The target was the heat-inducible transcription repressor HrcA C-terminal domain-containing protein from the Parcubacteria group.

Target sequence: MLTQRQQTILNILVHEYIKVAEPVSSQLLAEQYDFGIHRAMIRREMRELASQGYLSQPHTSAGKVPTDKGYRFVVDAIMREKTNQSYAAEMWEAIQQEYRATKTLKTLHFLTRSVAEASSAFALGYLKSEQMAWREGWEEILREPELKDPDCVNRFIKILDKIEDGLAEMKTPATIQVYIGEENPFVKADDFSTLIVGFRPAGEQKGVLAIIGPKRMPYERNIKLMASLSCFINSLQ

Starting minibinder sequence: SWILILIRHALSRIKNQEDPDFREYLIDSYSRAFGKYFEETNPEIGEILKELMKKLKKGEITADEVLEILEKLIQ

Predicted structure:
């Protein structure tokens, strides 16, 4: 069981790592935040977090980075927060206009692309009744260093294929699902996290929307986005 | 190069898509994505890609022919 201070340090360390993508030192934390303790105590709390499996150290003299368990702790805390303000009103308004105009598969395409843009991640939209999938966000994911080399690109394409197969077979989830790295039930996706929501855009039609991005994705923003999507789609009925 | 791997994947999906409306969606989606990439890295290749994808959409050129041309331009 983590102490309150340990939880605060872990949350802040994860946020810093997501922002900068560099191992986080006790010095950086002490300089930028006030935990009510000296730097030496922050360093000790970070070592305790690492011993409990929430953090790891890439090299002996480096700062610390989150593990999958560290990310899971932060994600679970975000998921427990009710009433997230999601403003994305301009995006939802545009999707609503598309839905009124066509009420067709074109709306799912527009939704998938809009989510990819808003999340800065790759998005998969799957409509079960049509057995059709949209893949959007190549321009977003191409900025990620995880795709800067041919072996990583081939592996990413394979991961997408396996996730798409999984979306086709899974039951439409009632709540947002978050899979971090090795938690992925469809494929070994060590470097990526997947967020999944279910939706019903036209009554009995069932769909699933997923985003796939690096494990250091901005979970708070992306979870709020995907949760607001679920609420928005339910309002279109 | 790694961008060619993505281009080969995209053109293979287009080639294998039997539904003309969904094939058009794939062409439009990939044309947009690769166009944005080359806009920053090589605008001349970006313009050529845009024209090749238009011809592909019209059926004036095959996916294999598009790939052949792009492979020569990008290495």
């Amino acid at each position: 069981m983590l102490t309150q201070r340990q939880q605060t340090i872990l949350n802040i360390l994860v946020h810093e790592y997501i922002k900068v993508a560099e191992p986080v030192s006790s010095q950086l934390l002490a300089e930028q935040y006030d935990f009510g303790i000296h730097r030496a105590m922050i360093r000790r709390e970070m070592r305790e977090l690492a011993s409990q499996g929430y953090l790891s150290q890439p090299h002996t003299s480096a700062g610390k980075v989150p593990t999958d368990k560290g990310y899971r702790f932060v994600v679970d805390a975000i998921m427990r927060e009710k009433t997230n303000q999601s403003y994305a009103a301009e995006m939802w308004e545009a999707i609503q206009q598309e839905y009124r105009a066509t009420k067709t598969l074109k709306t799912l395409h527009f939704l998938t692309r809009s989510v990819a843009e808003a999340s800065s991640a790759f998005a998969l939209g799957y409509l079960k009744s049509e057995q059709m999938a949209w893949r959007e966000g190549w321009e977003e994911i191409l900025r990620e260093p995880e795709l800067k080399d041919p072996d990583c690109v081939n592996r990413f394409i394979k991961i997408l294929d396996k996730i798409e197969d999984g979306l086709a077979e899974m039951k439409t989830p009632a709540t947002i699902q978050v899979y971090i790295g090795e938690e992925n039930p469809f494929v070994k996706a060590d470097d990526f996290s997947t967020l999944i929501v279910g939706f019903r855009p036209a009554g009995e039609q069932k769909g699933v929307l997923a985003i796939i991005g690096p494990k250091r994705m901005p979970y708070e923003r992306n979870i709020k986005l995907m949760a607001s999507l679920s609420c928005f789609i339910n309002s279109l009925q | 190069s790694w961008i060619l791997i993505l281009i080969r994947h995209a053109l293979s999906r287009i080639k294998n898509q039997e539904d003309p409306d969904f094939r058009e969606y794939l062409i439009d989606s990939y044309s947009r994505a690769f166009g944005k990439y080359f806009e920053e890295t090589n605008p001349e290749i970006g313009e050529i890609l845009k024209e090749l994808m238009k011809k592909l959409k019209k059926g004036e050129i095959t996916a294999d022919e598009v790939l052949e041309i792009l492979e020569k331009l990008i290495q």

All structures and binding effects described here were computed, not measured.

## Candidate 1: Y25V/R32Q

The binder's Tyr25 lay against target His109 and Trp134 and hydrogen-bonded to Glu136 and the Arg135 backbone. Its Arg32 formed salt bridges with target Glu136 and Glu139, near the like-charged Arg113. Y25V/R32Q was expected to lower affinity sharply, and the starting sequence remained the working design. No reliable complex emerged. Losing the ring, its hydroxyl or the positive charge could each have contributed.

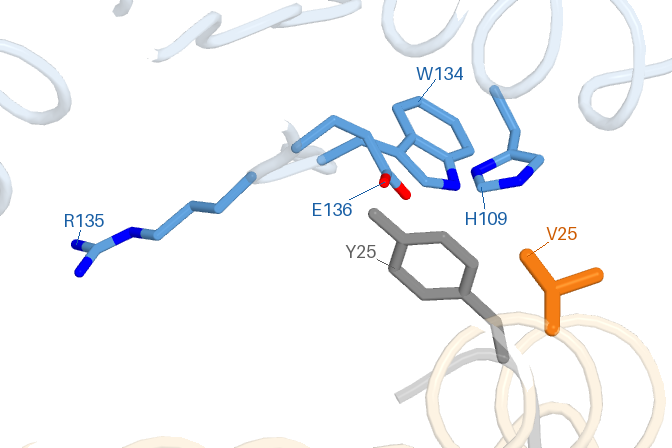
Y25V beside target His109, Trp134, Arg135 and Glu136, with the old side chain gray, the new one orange and target residues blue. Dashes in these pictures mark polar contacts in a single prediction; the text counts only contacts that most of the models share.

## Candidate 2: Y30D/R32K

The binder's Tyr30 rested on target Trp138, while its Arg32 paired with the target's glutamates. Predicted binding after Y30D/R32K was greatly reduced, and the binder could not be placed with confidence. Lysine preserved the charge, so a carboxylate beside a hydrophobic indole was the more obvious suspect, although the changes were not separated.

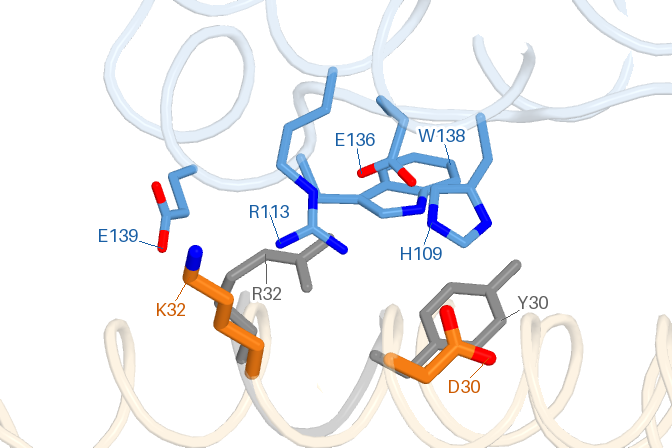
R32K and Y30D near target Arg113, Glu136, Trp138 and Glu139.

## Candidate 3: Y25F/Y30L/A33W

The binder's Tyr25 supplied ring contacts and hydrogen bonds, and its Tyr30 and Ala33 both touched target Trp138. Y25F/Y30L/A33W rendered the modelled binder far less sticky, with no dependable binding geometry. Phenylalanine lacks the hydrogen-bonding hydroxyl, and tryptophan may have overfilled a space that suited alanine, but neither effect was isolated.

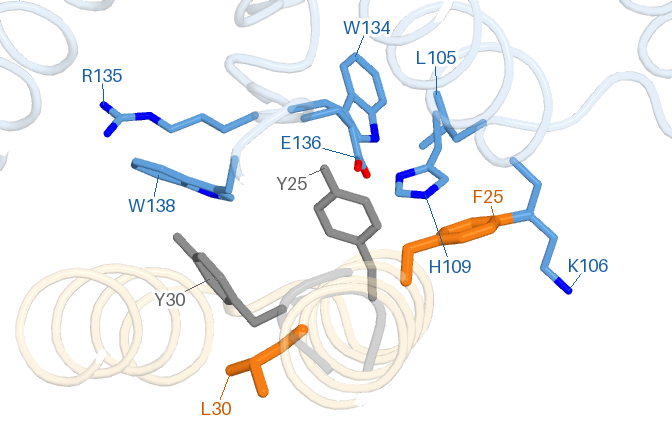
Y25F and Y30L near target His109, Trp134, Glu136 and Trp138.

## Candidate 4: H9R/K36Y

The binder's His9 contacted target Trp138 and Ile157, and its Lys36 lay against target Glu139. The H9R/K36Y variant was predicted to bind much worse and found no convincing placement. Arginine may have been unwelcome on a hydrophobic patch near target Arg135, while tyrosine removed a positive charge from beside a glutamate.

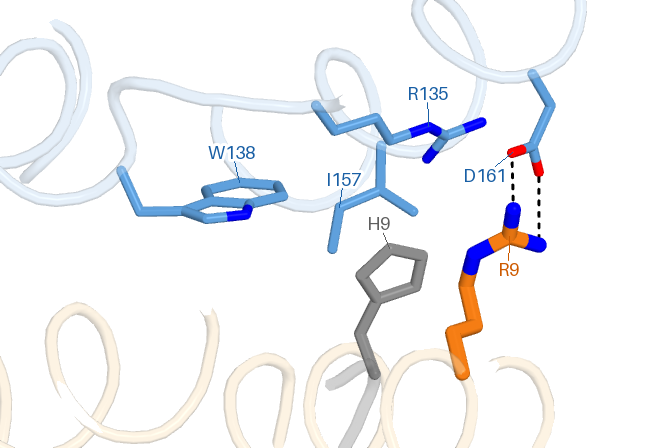
H9R among target Arg135, Trp138, Ile157 and Asp161.

## Candidate 5: H9Y

The binder's His9, against target Trp138 and Ile157, was changed alone. With H9Y, computed binding improved, and this became the working design. Tyr9 kept those contacts, reached target Leu160 and hydrogen-bonded to Arg135 and Asp161. The longer side chain apparently matched the site, laying its ring on hydrophobic residues and delivering its hydroxyl to polar ones. Elsewhere, binder Trp2 gained target Leu147, while binder Leu6 lost target Leu142.

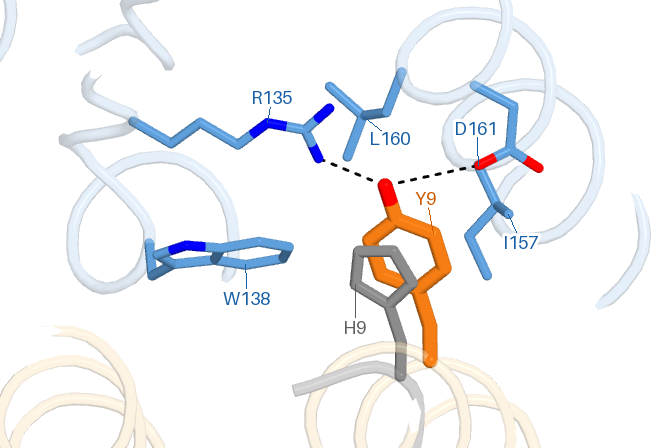
H9Y with target Arg135, Trp138, Ile157, Leu160 and Asp161.

## Candidate 6: L6Y/A33E

The binder's Leu6 nestled against target Val153 and Ile157, and its Ala33 against target Trp138 and Glu139. With L6Y/A33E installed, the model indicated a far inferior binder, lacking a trustworthy bound position. Tyrosine may have been too bulky for the leucine's site, and glutamate could have been repelled by target Glu139.

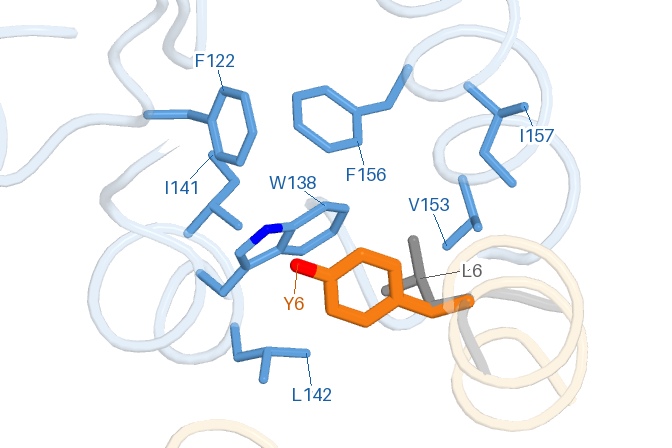
L6Y, laid onto the earlier design's pose, near target Trp138, Leu142, Val153 and Ile157.

## Candidate 7: F22H

The binder's Phe22 leaned on Trp134 in a target strand. F22H was expected to lower affinity and was not kept. His22 touched target Met132 and Trp134 and hydrogen-bonded to the Ala133 backbone, but binder Trp2 and Tyr9 lost target Leu147 and Leu160, respectively. The new bond probably did not repay the exchange of a hydrophobic ring for a polar one.

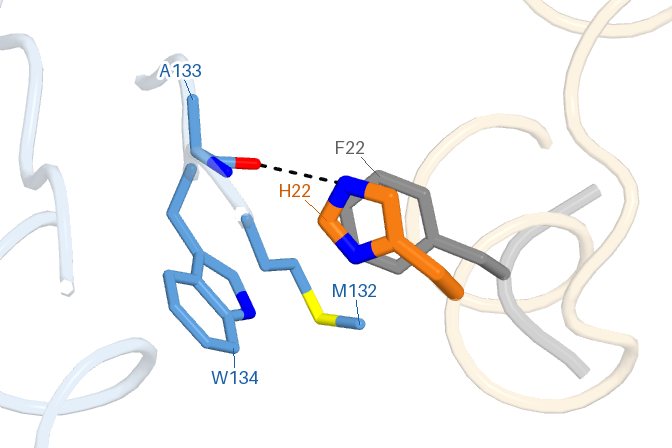
F22H beside target Met132, Ala133 and Trp134.

## Candidate 8: I5V/Y25R/Y30L

The binder's Ile5 touched target Pro150, Val153 and Asn154. Its Tyr25 bonded to target Arg135 and Glu136 beside Trp134, and its Tyr30 met target Trp138. Computed binding after I5V/Y25R/Y30L fell steeply, leaving no credible complex. Arginine may have been a poor substitute for the tyrosine's flat ring, though the smaller side chains at 5 and 30 could also have mattered.

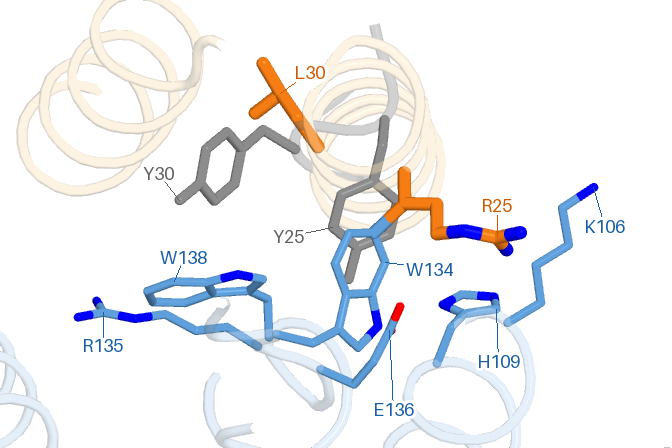
Y25R and Y30L near target His109, Trp134, Glu136 and Trp138.

## Candidate 9: R13Q/F34L

The binder's Arg13 sat near the like-charged target Arg135, and its Phe34 touched target Leu142. R13Q/F34L made the binder less sticky in the prediction and was set aside. Neither new residue held a lasting target contact, and binder Trp2 traded target Leu147 and Lys148 for Asp149. Lost hydrophobic contact at 34 plausibly outweighed any relief of repulsion at 13.

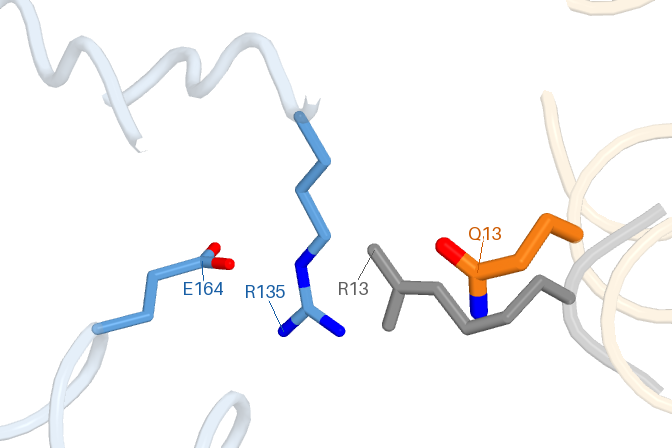
R13Q near target Arg135 and Glu164.

## Candidate 10: E18T

The binder's Glu18 lay in a loop, without persistent contact with the target. The E18T variant was predicted to bind about as well, so the working design stood. Thr18 also stayed clear of the target, which probably explained the indifference.

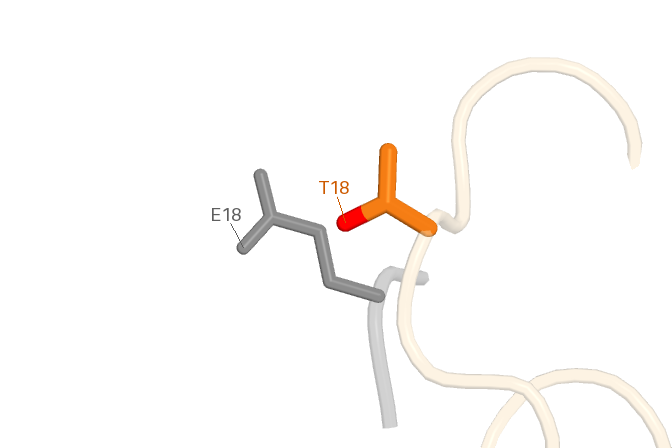
E18T, with no target residue close enough to be drawn.

## Candidate 11: S12N/F22E/S29N

In the binder, Ser12 had no regular target partner, Phe22 rested on target Trp134 and Ser29 grazed target Trp138. With S12N/F22E/S29N, modelled binding deteriorated. Asn12 remained unengaged, while Glu22 and Asn29 hydrogen-bonded to target His109 and Glu136, respectively. However, position 22 left Trp134, binder Tyr25 lost its bond to the target backbone and binder Tyr9 lost Leu160. As with F22H, new polar contacts seemed insufficient compensation, although here the cost could not be assigned to one change.

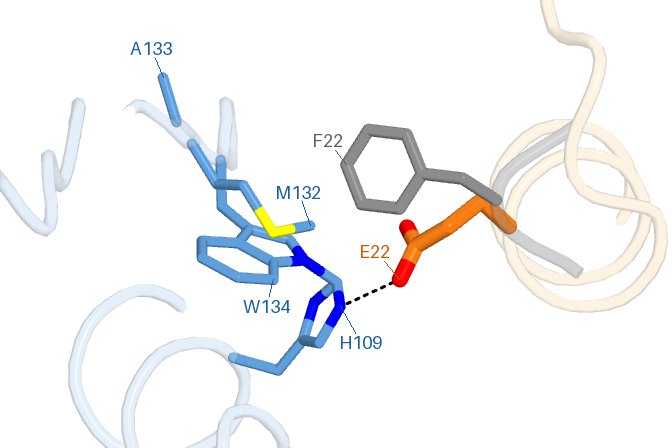
F22E near target His109, Met132, Ala133 and Trp134.

## Candidate 12: R32H

The binder's Arg32 formed a salt bridge with target Glu139 but lay near target Arg113. With R32H installed, the prediction was for a roughly equivalent binder, and the change was not adopted. His32 only brushed Glu139, and binder Lys36 took up the salt bridge. That substitution, with less repulsion from Arg113, may have balanced the loss. Arginine thus seemed dispensable, shifting suspicion in the first two candidates toward Y25V and Y30D.

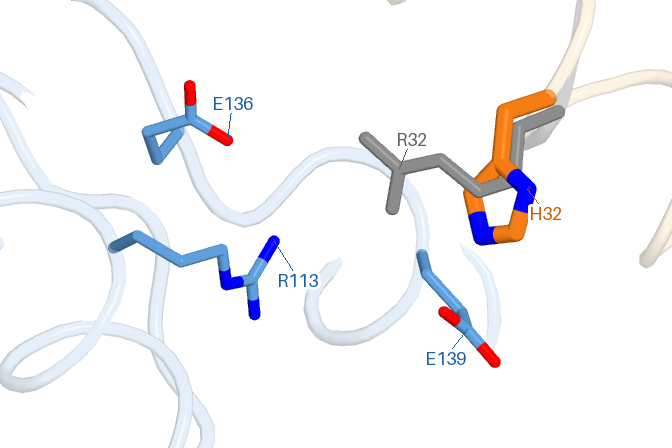
R32H near target Arg113, Glu136 and Glu139.

## Candidate 13: W2E

The binder's Trp2 spread across target Leu142, Leu147, Lys148, Pro150 and Val153. W2E was expected to weaken binding and was dropped. Glu2 retained only Pro150 and Val153, and binder Tyr9 and Ala33 lost target Leu160 and Trp138, respectively. A smaller, charged side chain presumably could not cover this broad, mostly nonpolar surface as the indole had.

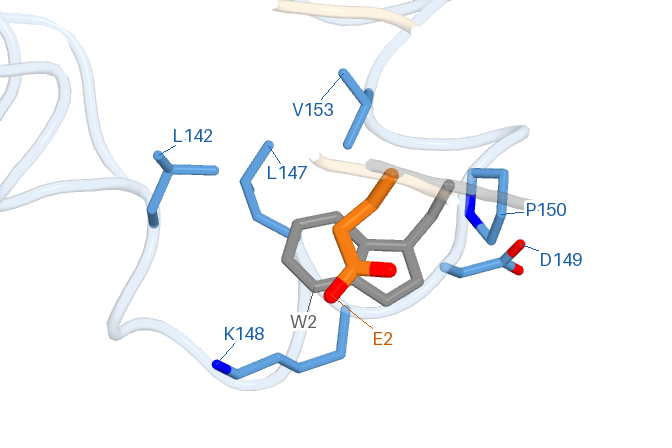
W2E with target Leu142, Leu147, Lys148, Pro150 and Val153.

## Candidate 14: A10V/E18T

Neither Ala10, in the binder's first helix, nor its loop residue Glu18 contacted the target consistently. Predicted binding after A10V/E18T improved, and both changes entered the working design. Val10 now reached target Trp138, while Thr18 remained away from the interface. Because E18T alone had been neutral, the gain most likely came from valine's extra methyl groups meeting the indole.

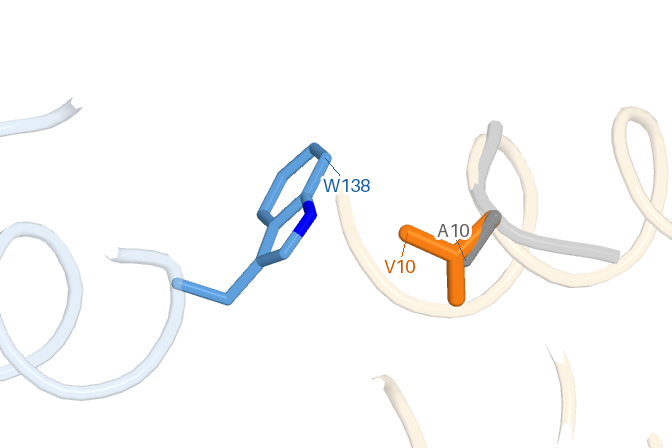
A10V beside target Trp138.

## Candidate 15: L6V/Y9F

The binder's Leu6 touched target Val153 and Ile157. Its Tyr9 contacted target Trp138, Ile157 and Leu160 and hydrogen-bonded to Arg135 and Asp161. L6V/Y9F left the modelled binder far less sticky. Val6 exchanged Ile157 for Trp138, while Phe9 kept Trp138 and Ile157 but lost Leu160 and the hydrogen bonds. This suggested that the hydroxyl mattered, although the shorter side chain at 6 may have shared responsibility.

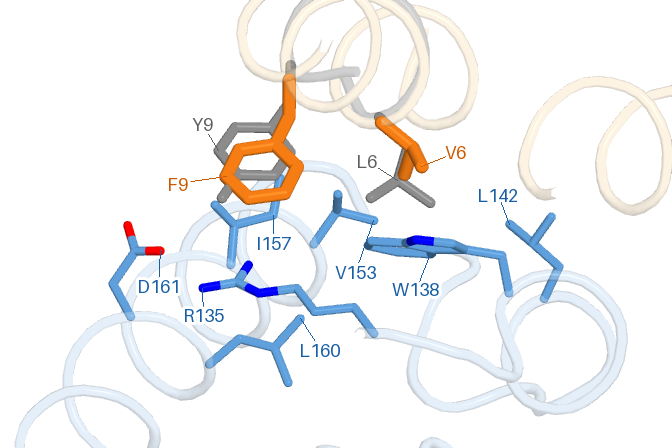
Y9F and L6V near target Arg135, Trp138, Val153, Ile157, Leu160 and Asp161.

## Candidate 16: Y9K

The binder's Tyr9, spanning the target's hydrophobic patch and its Arg135 and Asp161, was changed alone. The Y9K variant was computed to bind far worse, and no well-defined complex formed. Lysine might have paired with Asp161, but it offered no ring to Trp138 and brought positive charge near Arg135, a likely difficulty for the earlier arginine too.

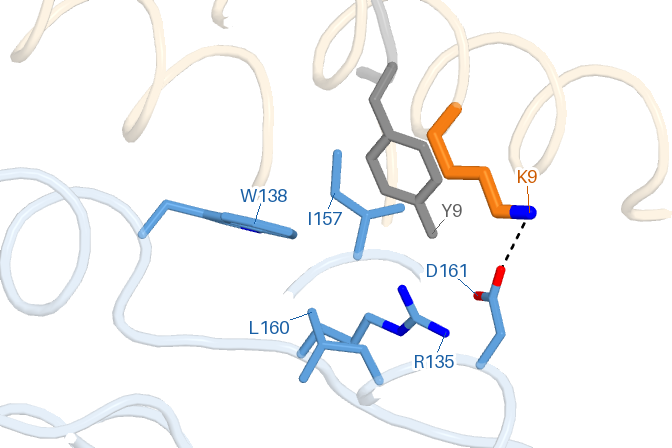
Y9K among target Arg135, Trp138, Ile157, Leu160 and Asp161.

## Candidate 17: R13Q/Y30I/L49F

The binder's Arg13 still lay near target Arg135, its Tyr30 touched target Trp138, and its Leu49, in the third helix, had no stable target contact. With R13Q/Y30I/L49F, predicted binding improved, and all three changes were carried forward. Gln13 lightly touched target Arg135 and Asp161, Ile30 kept Trp138, and Phe49 stayed off the interface. Binder Phe22 gained target Met132, and binder Phe34 gained Trp138. Reduced repulsion and adjusted packing may both have helped, but no single change could be credited, especially as R13Q had earlier accompanied a predicted loss.

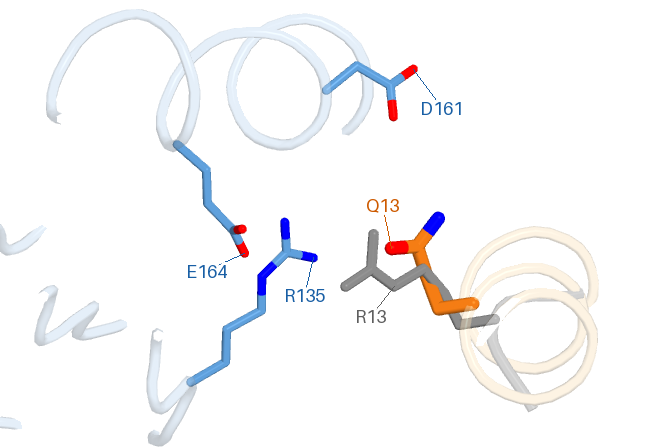
R13Q near target Arg135, Asp161 and Glu164.

## The resulting design

The best design overall carried H9Y/A10V/R13Q/E18T/Y30I/L49F. It had a confidently modelled interface and was predicted to bind far better than the starting sequence.

Final sequence: SWILILIRYVLSQIKNQTDPDFREYLIDSISRAFGKYFEETNPEIGEIFKELMKKLKKGEITADEVLEILEKLIQ

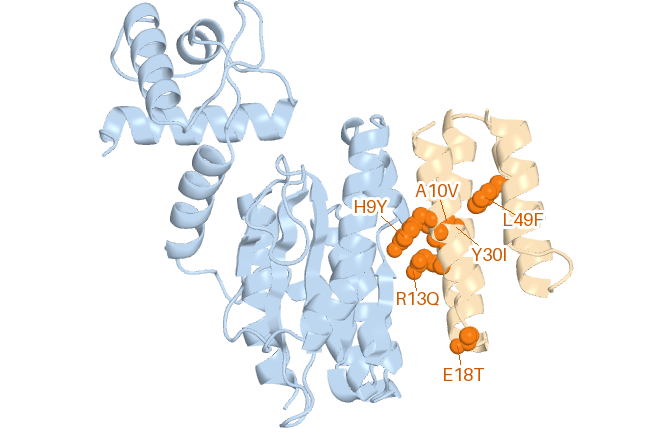
The whole final complex, with the target pale blue, the binder pale orange and side chains that differ from the start as orange spheres.

## What the target wanted

The predictions favored nonpolar cover around target Trp138, supplied by binder Leu6, Tyr9, Val10, Ile30, Ala33 and Phe34. Position 9 gave the clearest lesson: tyrosine combined a ring for the hydrophobic patch with a hydroxyl for target Arg135 and Asp161. A modest branched side chain suited position 10, and position 30 did not need to be aromatic.

On one side, the predictions favored a large aromatic residue at binder position 2, covering target Leu142, Leu147, Pro150 and Val153, with binder Ile5 and Tyr37 alongside. On the other, they favored a hydrophobic ring at 22 against target Trp134. Tyrosine at 25 also appeared worth keeping for its ring and hydrogen bonds, although it was only ever replaced alongside other changes. Binder Lys36 paired with target Glu139, while positions 18 and 32 showed some tolerance.

The predictions disfavored positive charge at binder position 9, glutamate at 2 and polar residues at 22. Less certainly, they argued against acids at 30 or 33, added bulk at 6 or 33, and shorter side chains at 6 or 34. New hydrogen bonds accompanied a predicted gain when hydrophobic contact was preserved, but not when it was traded away.